The target is N-acetylglutamate synthase, or a domain of it: MSRSLDGLVLAPVADQAPGQVGTRTRFTYHEEDGVIWADYAGGDVVRGHLVGTREGDRLDFRYVQLKHDGTTSSGHCVSTVLALPDGRVRLEETWSWESQEGSGTSVVEQVTEHDG

The starting nanobody, numbered sequentially along the chain, is: QLQLVESGGGLVQAGGSMRLSCAASGFTVIDAMGWHRQAPGKQRELVAKIYYGTTTYDDSVKGRFTISRDNTKNTVYLQMNSLKVEDTAVYYCAAYVERRYGTDDYWGQGTQVTVSS

Predicted starting complex, target first:
């Protein structure tokens, strides 16, 4: 049974690559009574929001985001909540756009360095 | 382990030809691949990009360079003909993976192309 997402900061695995410091997409997740929501920004995203539900280790949510070029996009995502051997959270995501054509996958993980 | 490995660079005489290759490994899906270049003291610039069969070229290379992709091997090629001294640069392979939060960019280490007069 995976822990609560409430207050966790996650980032794409690609944005946590060693050796380079730069703008990264960061997700601040919240969870209460089977409801999940998050705010995110970084990379191509000026502001993003998601809201949905959690049942067991399955997240089912919709997201909306504003990009730096002034356009918005939105979609639907299902995420599987996993625990890494070191206790950090990993989300494996399958998503599809609703504002445009396309679908894909992504992985976000709890950030390994928390300097404040 | 996600990795992009460029090959094929080196020294070539002006007017000559050269073919660059880039093999991508560890990727499940790559939505686009491309080549960028960086000359000394200049910013990295797009040379050519291929997105599901659609190609885009910088104006300075149109008619001389051809990008192609072997999707079965996740390998992208750049055929460079009629090379000019101003084509001298480090050429970087790029892979682009579309995510819900944006496009993840992955880069190779680069290969030097030197065009001598």
């Amino acid at each position: 049974m995976s822990r609560s997402l409430d207050g966790l900061v996650l980032a794409p695995v690609a944005d946590q690559a060693p050796g380079q410091v730069g703008t990264r997409t960061r997700f601040t997740y919240h969870e209460e009574d089977g409801v999940i929501w998050a705010d995110y920004a970084g990379g191509d995203v000026v502001r993003g929001h998601l809201v949905g539900t959690r049942e067991g280790d399955r997240l089912d949510f919709r997201y909306v985001q504003l990009k730096h070029d002034g356009t918005t996009s939105s979609g639907h995502c299902v995420s599987t909540v996993l625990a890494l051997p070191d206790g950090r959270v990993r989300l494996e995501e399958t998503w599809s756009w609703e504002s445009q054509e396309g679908s894909g996958t992504s992985v976000v993980e709890q950030v390994t360095e928390h300097d404040g | 382990q996600l990795q992009l490995v460029e090959s094929g660079g080196g020294l070539v005489q002006a007017g000559g030809s050269m073919r660059l290759s880039c093999a991508a490994s560890g990727f499940t899906v790559i939505d686009a691949m491309g080549w960028h270049r960086q000359a000394p003291g200049k910013q990295r610039e797009l040379v050519a990009k291929i997105y599901y069969g659609t190609t885009t070229y910088d104006d300075s290379v149109k008619g001389r360079f051809t990008i192609s992709r072997d999707n079965t091997k996740n390998t992208v090629y750049l055929q460079m003909n009629s090379l000019k001294v101003e084509d001298t640069a480090v050429y970087y392979c790029a892979a682009y993976v579309e995510r819900r939060y944006g496009t993840d960019d992955y880069w190779g280490q680069g290969t030097q192309v030197t065009v001598s007069s």

None of these binders has been made or assayed, and all structures and effects on binding are computed predictions.

The Thr103Ile mutant, altered in CDR3, is predicted to bind more weakly than the starting nanobody. Thr103 forms a hydrogen bond through its backbone to target Asp44. Isoleucine has the same backbone groups, so the cost may come from a larger, nonpolar side chain near an acidic residue, but the mutant cannot be placed reliably enough to tell. The starting design remains the parent sequence.

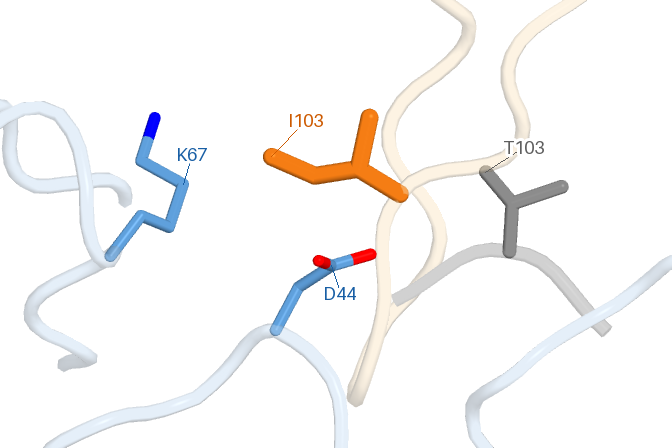
Thr103Ile beside target Asp44 and Lys67, with the old side chain in gray, the new one in orange and target residues in blue. The close-ups each come from a single predicted structure, whose polar contacts are dashed; the text goes by what most predictions agree on, which may be fewer bonds.

Arg100Ile, also in CDR3, is predicted to be severely damaging. Arg100 lies against target Phe27, Phe61, Tyr63, Cys77 and Trp95, forms a salt bridge with Glu93 and hydrogen-bonds through its backbone to Gln65. No dependable pose emerges for the mutant. A short, branched isoleucine probably cannot fill this largely aromatic pocket, and it offers Glu93 no polar partner. Arg100 is retained.

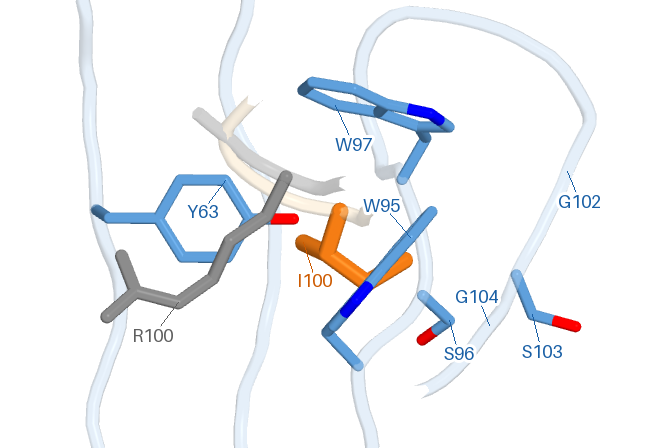
Arg100Ile laid onto the parent pose, with target Tyr63, Trp95 and Trp97.

Predicted affinity decreases sharply with the CDR3 mutation Glu98Tyr. Glu98 only grazes target Trp95, and the position of the mutant is uncertain, so the contacts do not explain a loss of this size. The parent sequence is unchanged.

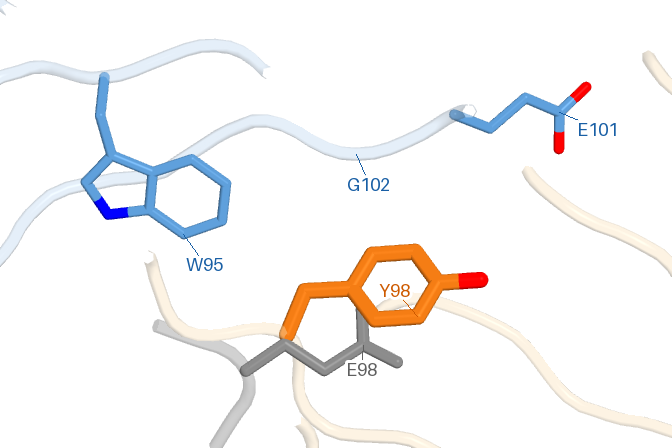
Glu98Tyr with target Trp95, Glu101 and Gly102.

The Tyr51Arg mutant, altered in CDR2, is predicted to bind more tightly. Tyr51 has no persistent contact with the target, whereas arginine reaches target Thr71. The nanobody also shifts: its Val29 meets target Glu101, and its Asp31 and Tyr52 engage target Gln100 through a hydrogen bond and packing, respectively, while Arg100 loses contact with target Cys77. The gain may reflect this broader footprint as well as the arginine itself. This mutant becomes the parent sequence.

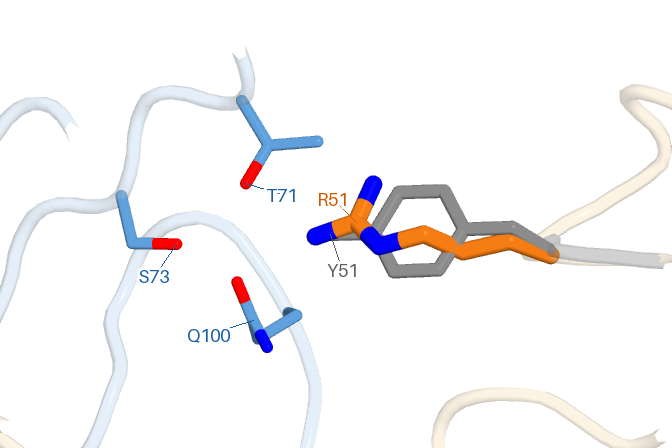
Tyr51Arg, with the earlier binder laid onto the new pose, near target Thr71, Ser73 and Gln100.

Tyr101Phe in CDR3 is predicted to be tolerated, with little change in binding. Tyr101 rests against target Pro12, Phe27 and Ser106 and hydrogen-bonds to that serine. Phenylalanine keeps the packing and adds Thr25 and Val108, but the hydrogen bond disappears, as does the one between binder Thr103 and target Asp44. Extra packing appears to offset the polar losses. The mutation is not carried forward.

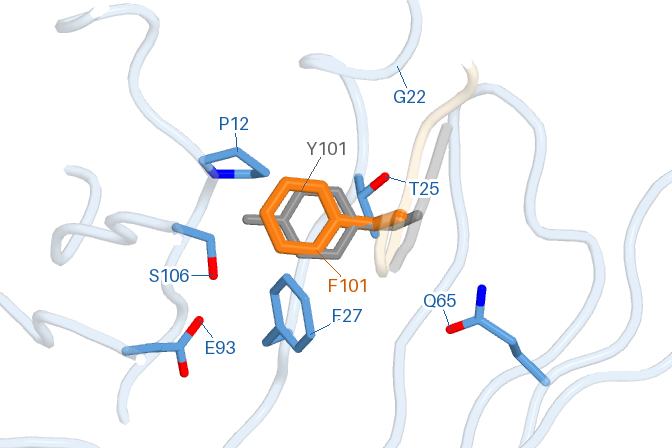
Tyr101Phe among target Pro12, Thr25, Phe27 and Ser106.

With Arg100Trp, predicted affinity stays about the same. The indole keeps the contacts with target Phe61, Tyr63 and Trp95, adds Phe27 and Tyr40, and replaces the salt bridge with hydrogen bonds to Glu93 and Ser106. The pose shifts, bringing binder Arg99 against target Ser106 and binder Trp107 against target Gln20, but breaking the contacts of binder Val29, Asp31 and Arg51. A fuller pocket may be balanced by these losses in CDR1 and CDR2, and the parent sequence stays as it is.

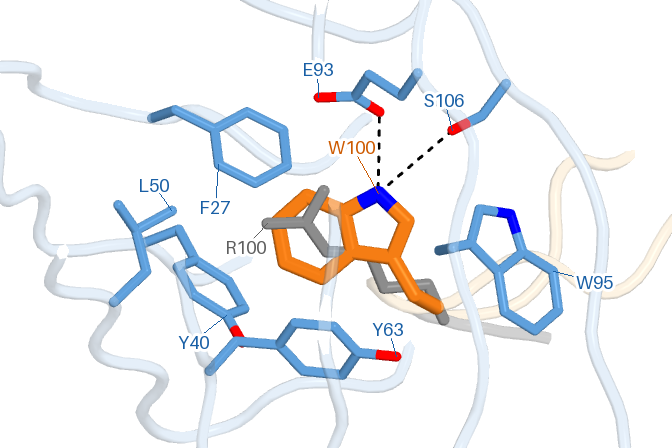
Arg100Trp with target Phe27, Tyr40, Tyr63, Glu93, Trp95 and Ser106.

Arg99Gly in CDR3 is expected to hurt binding. Arg99 donates a hydrogen bond to the backbone of target Thr105, whereas glycine makes only glancing contact with Gln65, Trp95 and Trp97. Binder Glu98 gains a salt bridge to target Lys67, and Tyr101 gains packing and a backbone hydrogen bond with target Thr25. These apparently do not repay the lost side chain and the flexibility that glycine brings to a loop, so Arg99 stays.

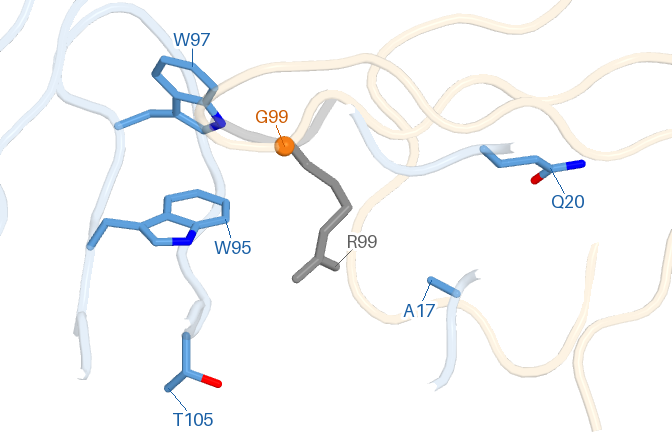
Arg99Gly near target Trp95, Trp97 and Thr105.

The CDR3 mutation Asp104Thr is predicted to destabilize the complex greatly. In the parent sequence, Asp104 merely brushes target Pro18, Gly19 and Gln20, and the mutant has no well-defined pose. Such slight contacts do not account for the result, although the aspartate might help to shape CDR3. The mutation is dropped.

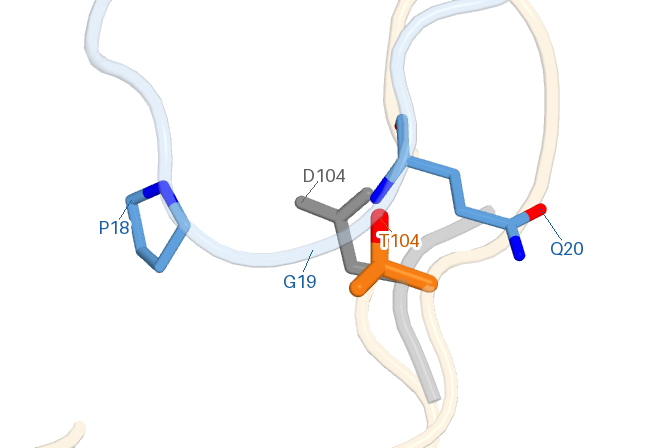
Asp104Thr laid onto the parent pose, beside target Pro18, Gly19 and Gln20.

Predicted affinity increases with Gly102Tyr in CDR3. Glycine makes marginal contact with target Asp44 and Lys67, whereas the tyrosine settles against Ala17 and Pro18, whose nonpolar surfaces suit an aromatic ring. The neighbouring Tyr101 gains a hydrogen bond to target Glu93 and exchanges packing against Ser106 for Val108. Both the new surface and this adjustment may contribute. The parent sequence now carries Tyr51Arg and Gly102Tyr.

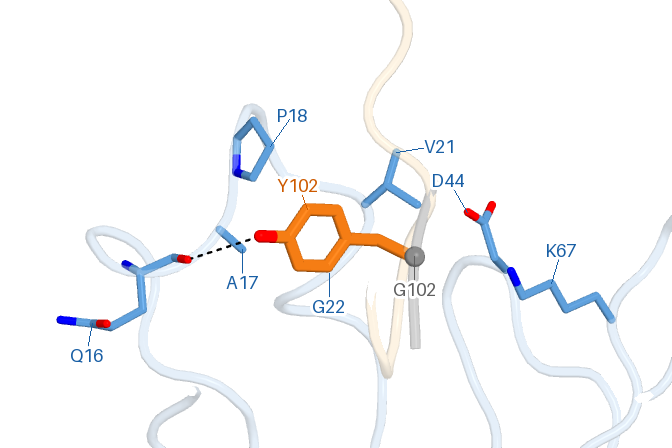
Gly102Tyr with target Ala17, Pro18, Asp44 and Lys67.

The Arg51Asn mutant is predicted to bind far more weakly than this parent sequence. Asparagine loses the contact with target Thr71 and finds no lasting replacement, plausibly because it is shorter and uncharged. New contacts from binder Glu98 to target Lys67, Ser73 and Trp97 do not compensate, and Arg51 is kept.

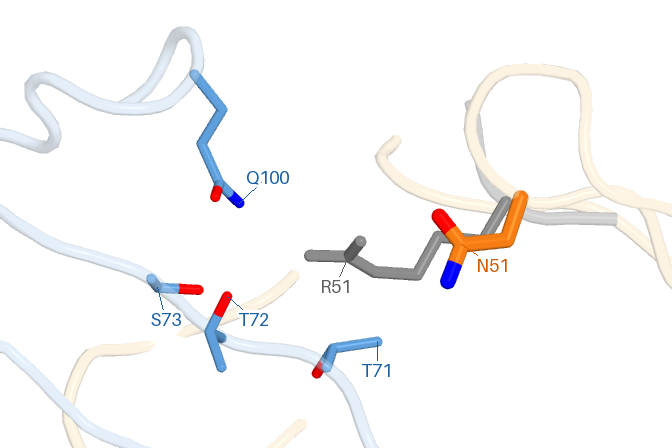
Arg51Asn near target Thr71, Thr72, Ser73 and Gln100.

Tyr101Arg is expected to hurt binding badly. Tyr101 now sits against target Pro12, Thr25, Phe27 and Val108 while hydrogen-bonding to Glu93. Arginine could in principle pair with that glutamate, but the mutant yields no trustworthy pose and is set aside. Since phenylalanine is predicted to be tolerated here, this mostly nonpolar patch seems to need the ring more than a polar tip.

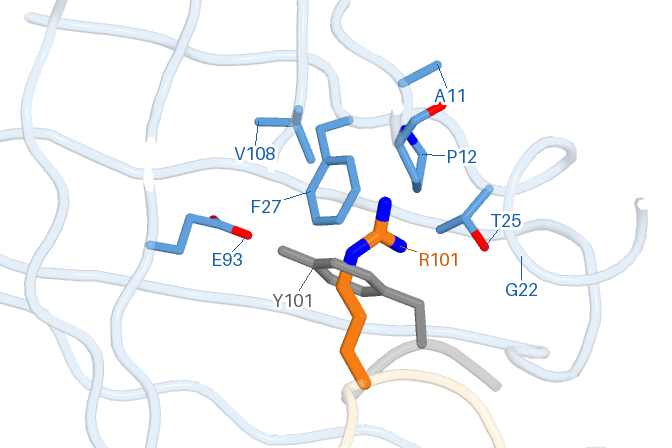
Tyr101Arg laid onto the parent pose, among target Pro12, Thr25, Phe27, Glu93 and Val108.

Arg51His is predicted to be damaging. Histidine scarcely reaches target Thr71, and binder Tyr101 loses its packing against target Val108. Being shorter than arginine and mostly neutral, histidine probably reproduces little of its interaction. The parent sequence is unchanged.

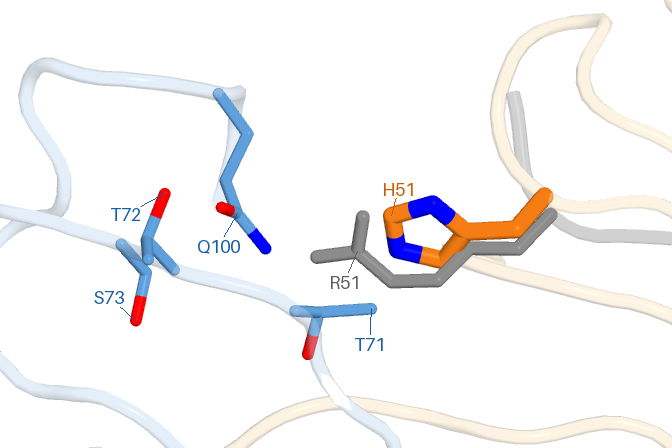
Arg51His beside target Thr71, Thr72, Ser73 and Gln100.

For Arg51Thr, predicted affinity decreases steeply. Like asparagine, threonine holds no stable contact with the target, and added packing of binder Glu98 against target Lys67 and Trp97 does not make up the difference. A small polar side chain again seems unable to span the gap to Thr71, and the mutation is discarded.

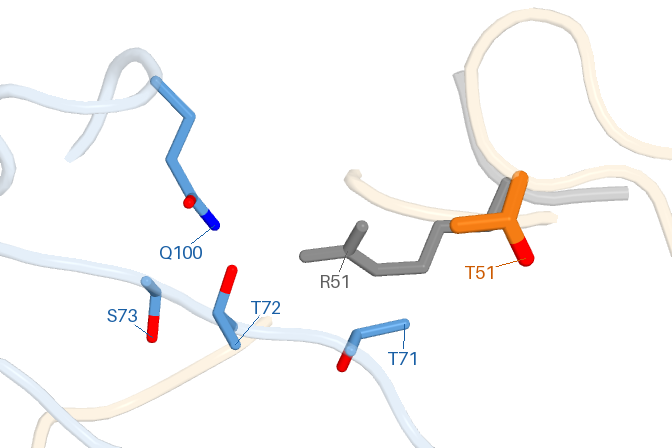
Arg51Thr with target Thr71, Thr72, Ser73 and Gln100.

The Arg51Lys mutant is predicted to bind about as tightly as the parent sequence. Where arginine packs against target Thr71, lysine hydrogen-bonds to it and forms a salt bridge with Asp69. Like charges also approach, with Lys51 near target Lys67 and binder Glu98 near target Asp69, which may cancel any benefit. Together, the variants at this position suggest a preference for a long, positively charged side chain. Arginine remains in place.

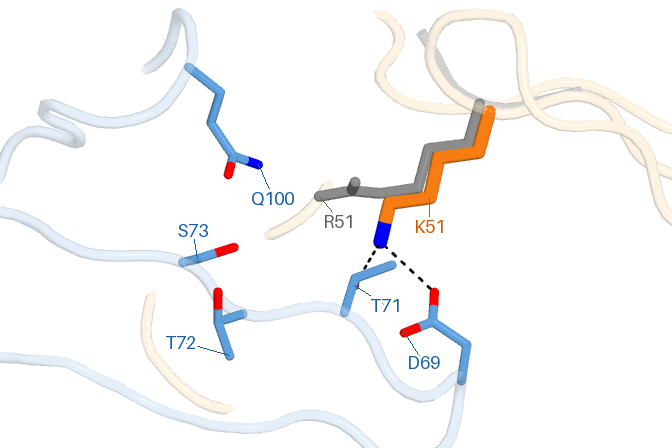
Arg51Lys near target Asp69, Thr71 and Ser73.

Ala32Arg in CDR1 is predicted to destabilize the complex. Alanine has no consistent target contact, and arginine adds a salt bridge to target Asp69, so the contacts alone do not explain the loss. Crowding or the cost of desolvating the charges could outweigh the new pair. Ala32 is retained.

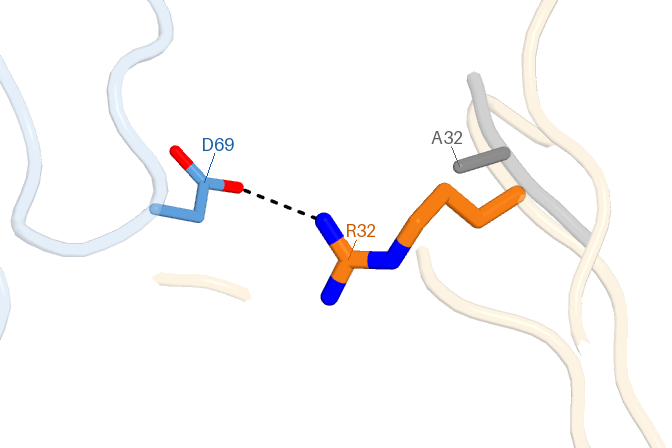
Ala32Arg beside target Asp69.

Arg100Trp, made in the parent sequence that contains Tyr102, is predicted to be advantageous. Arginine contacts target Phe61, Tyr63 and Trp95 and pairs with Glu93. Tryptophan gives up the salt bridge but packs against all of these, as well as Phe27, Tyr40, Leu50 and Cys77. It keeps the backbone hydrogen bond to Gln65 and adds hydrogen bonds to Tyr40 and Gln65, as befits a large ring with a polar NH in an aromatic pocket. Binder Tyr101 gains a hydrogen bond to target Ser106 and loses contact with Val108. This time binder Val29, Asp31 and Arg51 keep their contacts. Only Gly102Tyr distinguishes this mutant from the earlier Arg100Trp mutant, so Tyr102 may allow the indole to fit without displacing the other loops. The mutation is kept.

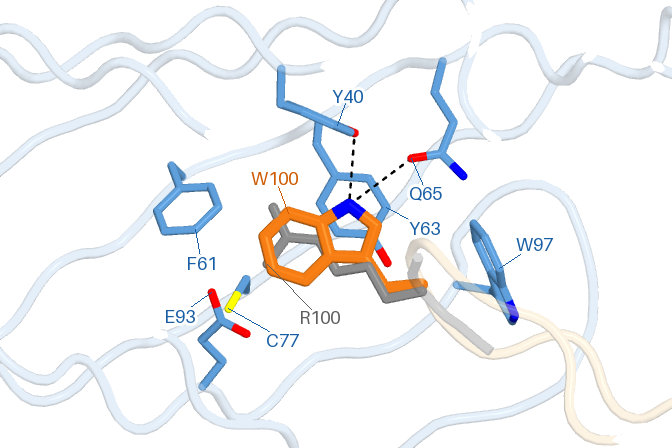
Arg100Trp among target Tyr40, Phe61, Tyr63, Gln65, Cys77 and Glu93.

The best design overall combines Tyr51Arg, Arg100Trp and Gly102Tyr. It is predicted to bind far more tightly than the starting nanobody, although its modelled interface is only moderately certain. Its sequence is: QLQLVESGGGLVQAGGSMRLSCAASGFTVIDAMGWHRQAPGKQRELVAKIRYGTTTYDDSVKGRFTISRDNTKNTVYLQMNSLKVEDTAVYYCAAYVERWYYTDDYWGQGTQVTVSS

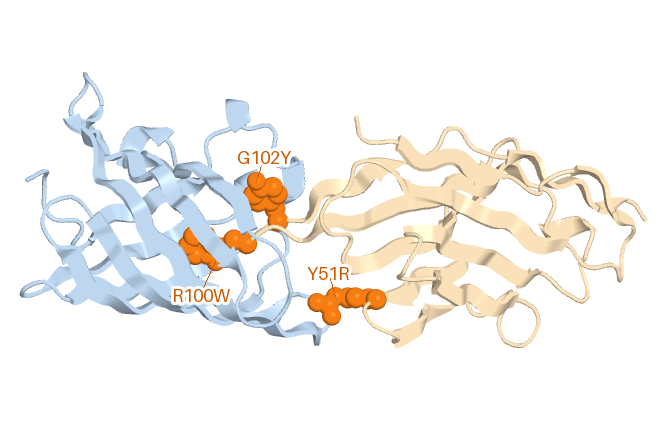
The whole complex, with the target in pale blue, the binder in pale orange and the side chains introduced by Tyr51Arg, Arg100Trp and Gly102Tyr as orange spheres.

The predictions favor an interface centred on binder positions 100 and 101. Position 100 needs a large side chain that can hydrogen-bond within the pocket around target Phe61, Tyr63 and Trp95: arginine serves, and tryptophan is preferred once Tyr102 is present. Position 101 needs an aromatic ring against target Pro12 and Phe27. Tyrosine is favored over glycine at 102, although it is not among the steady contacts of the final model and may act partly through loop shape. A long, positive residue at 51 reaches target Thr71, while binder Val29 and Asp31 engage the target loop at Glu101 and Gln100.

The predictions disfavor isoleucine at 100, arginine at 101, shorter neutral residues at 51 and arginine at 32, despite its salt bridge. They also favor keeping Glu98, Arg99, Thr103 and Asp104, although each is probed by only one mutation. In this CDR3, even a residue with little target contact can be costly to replace.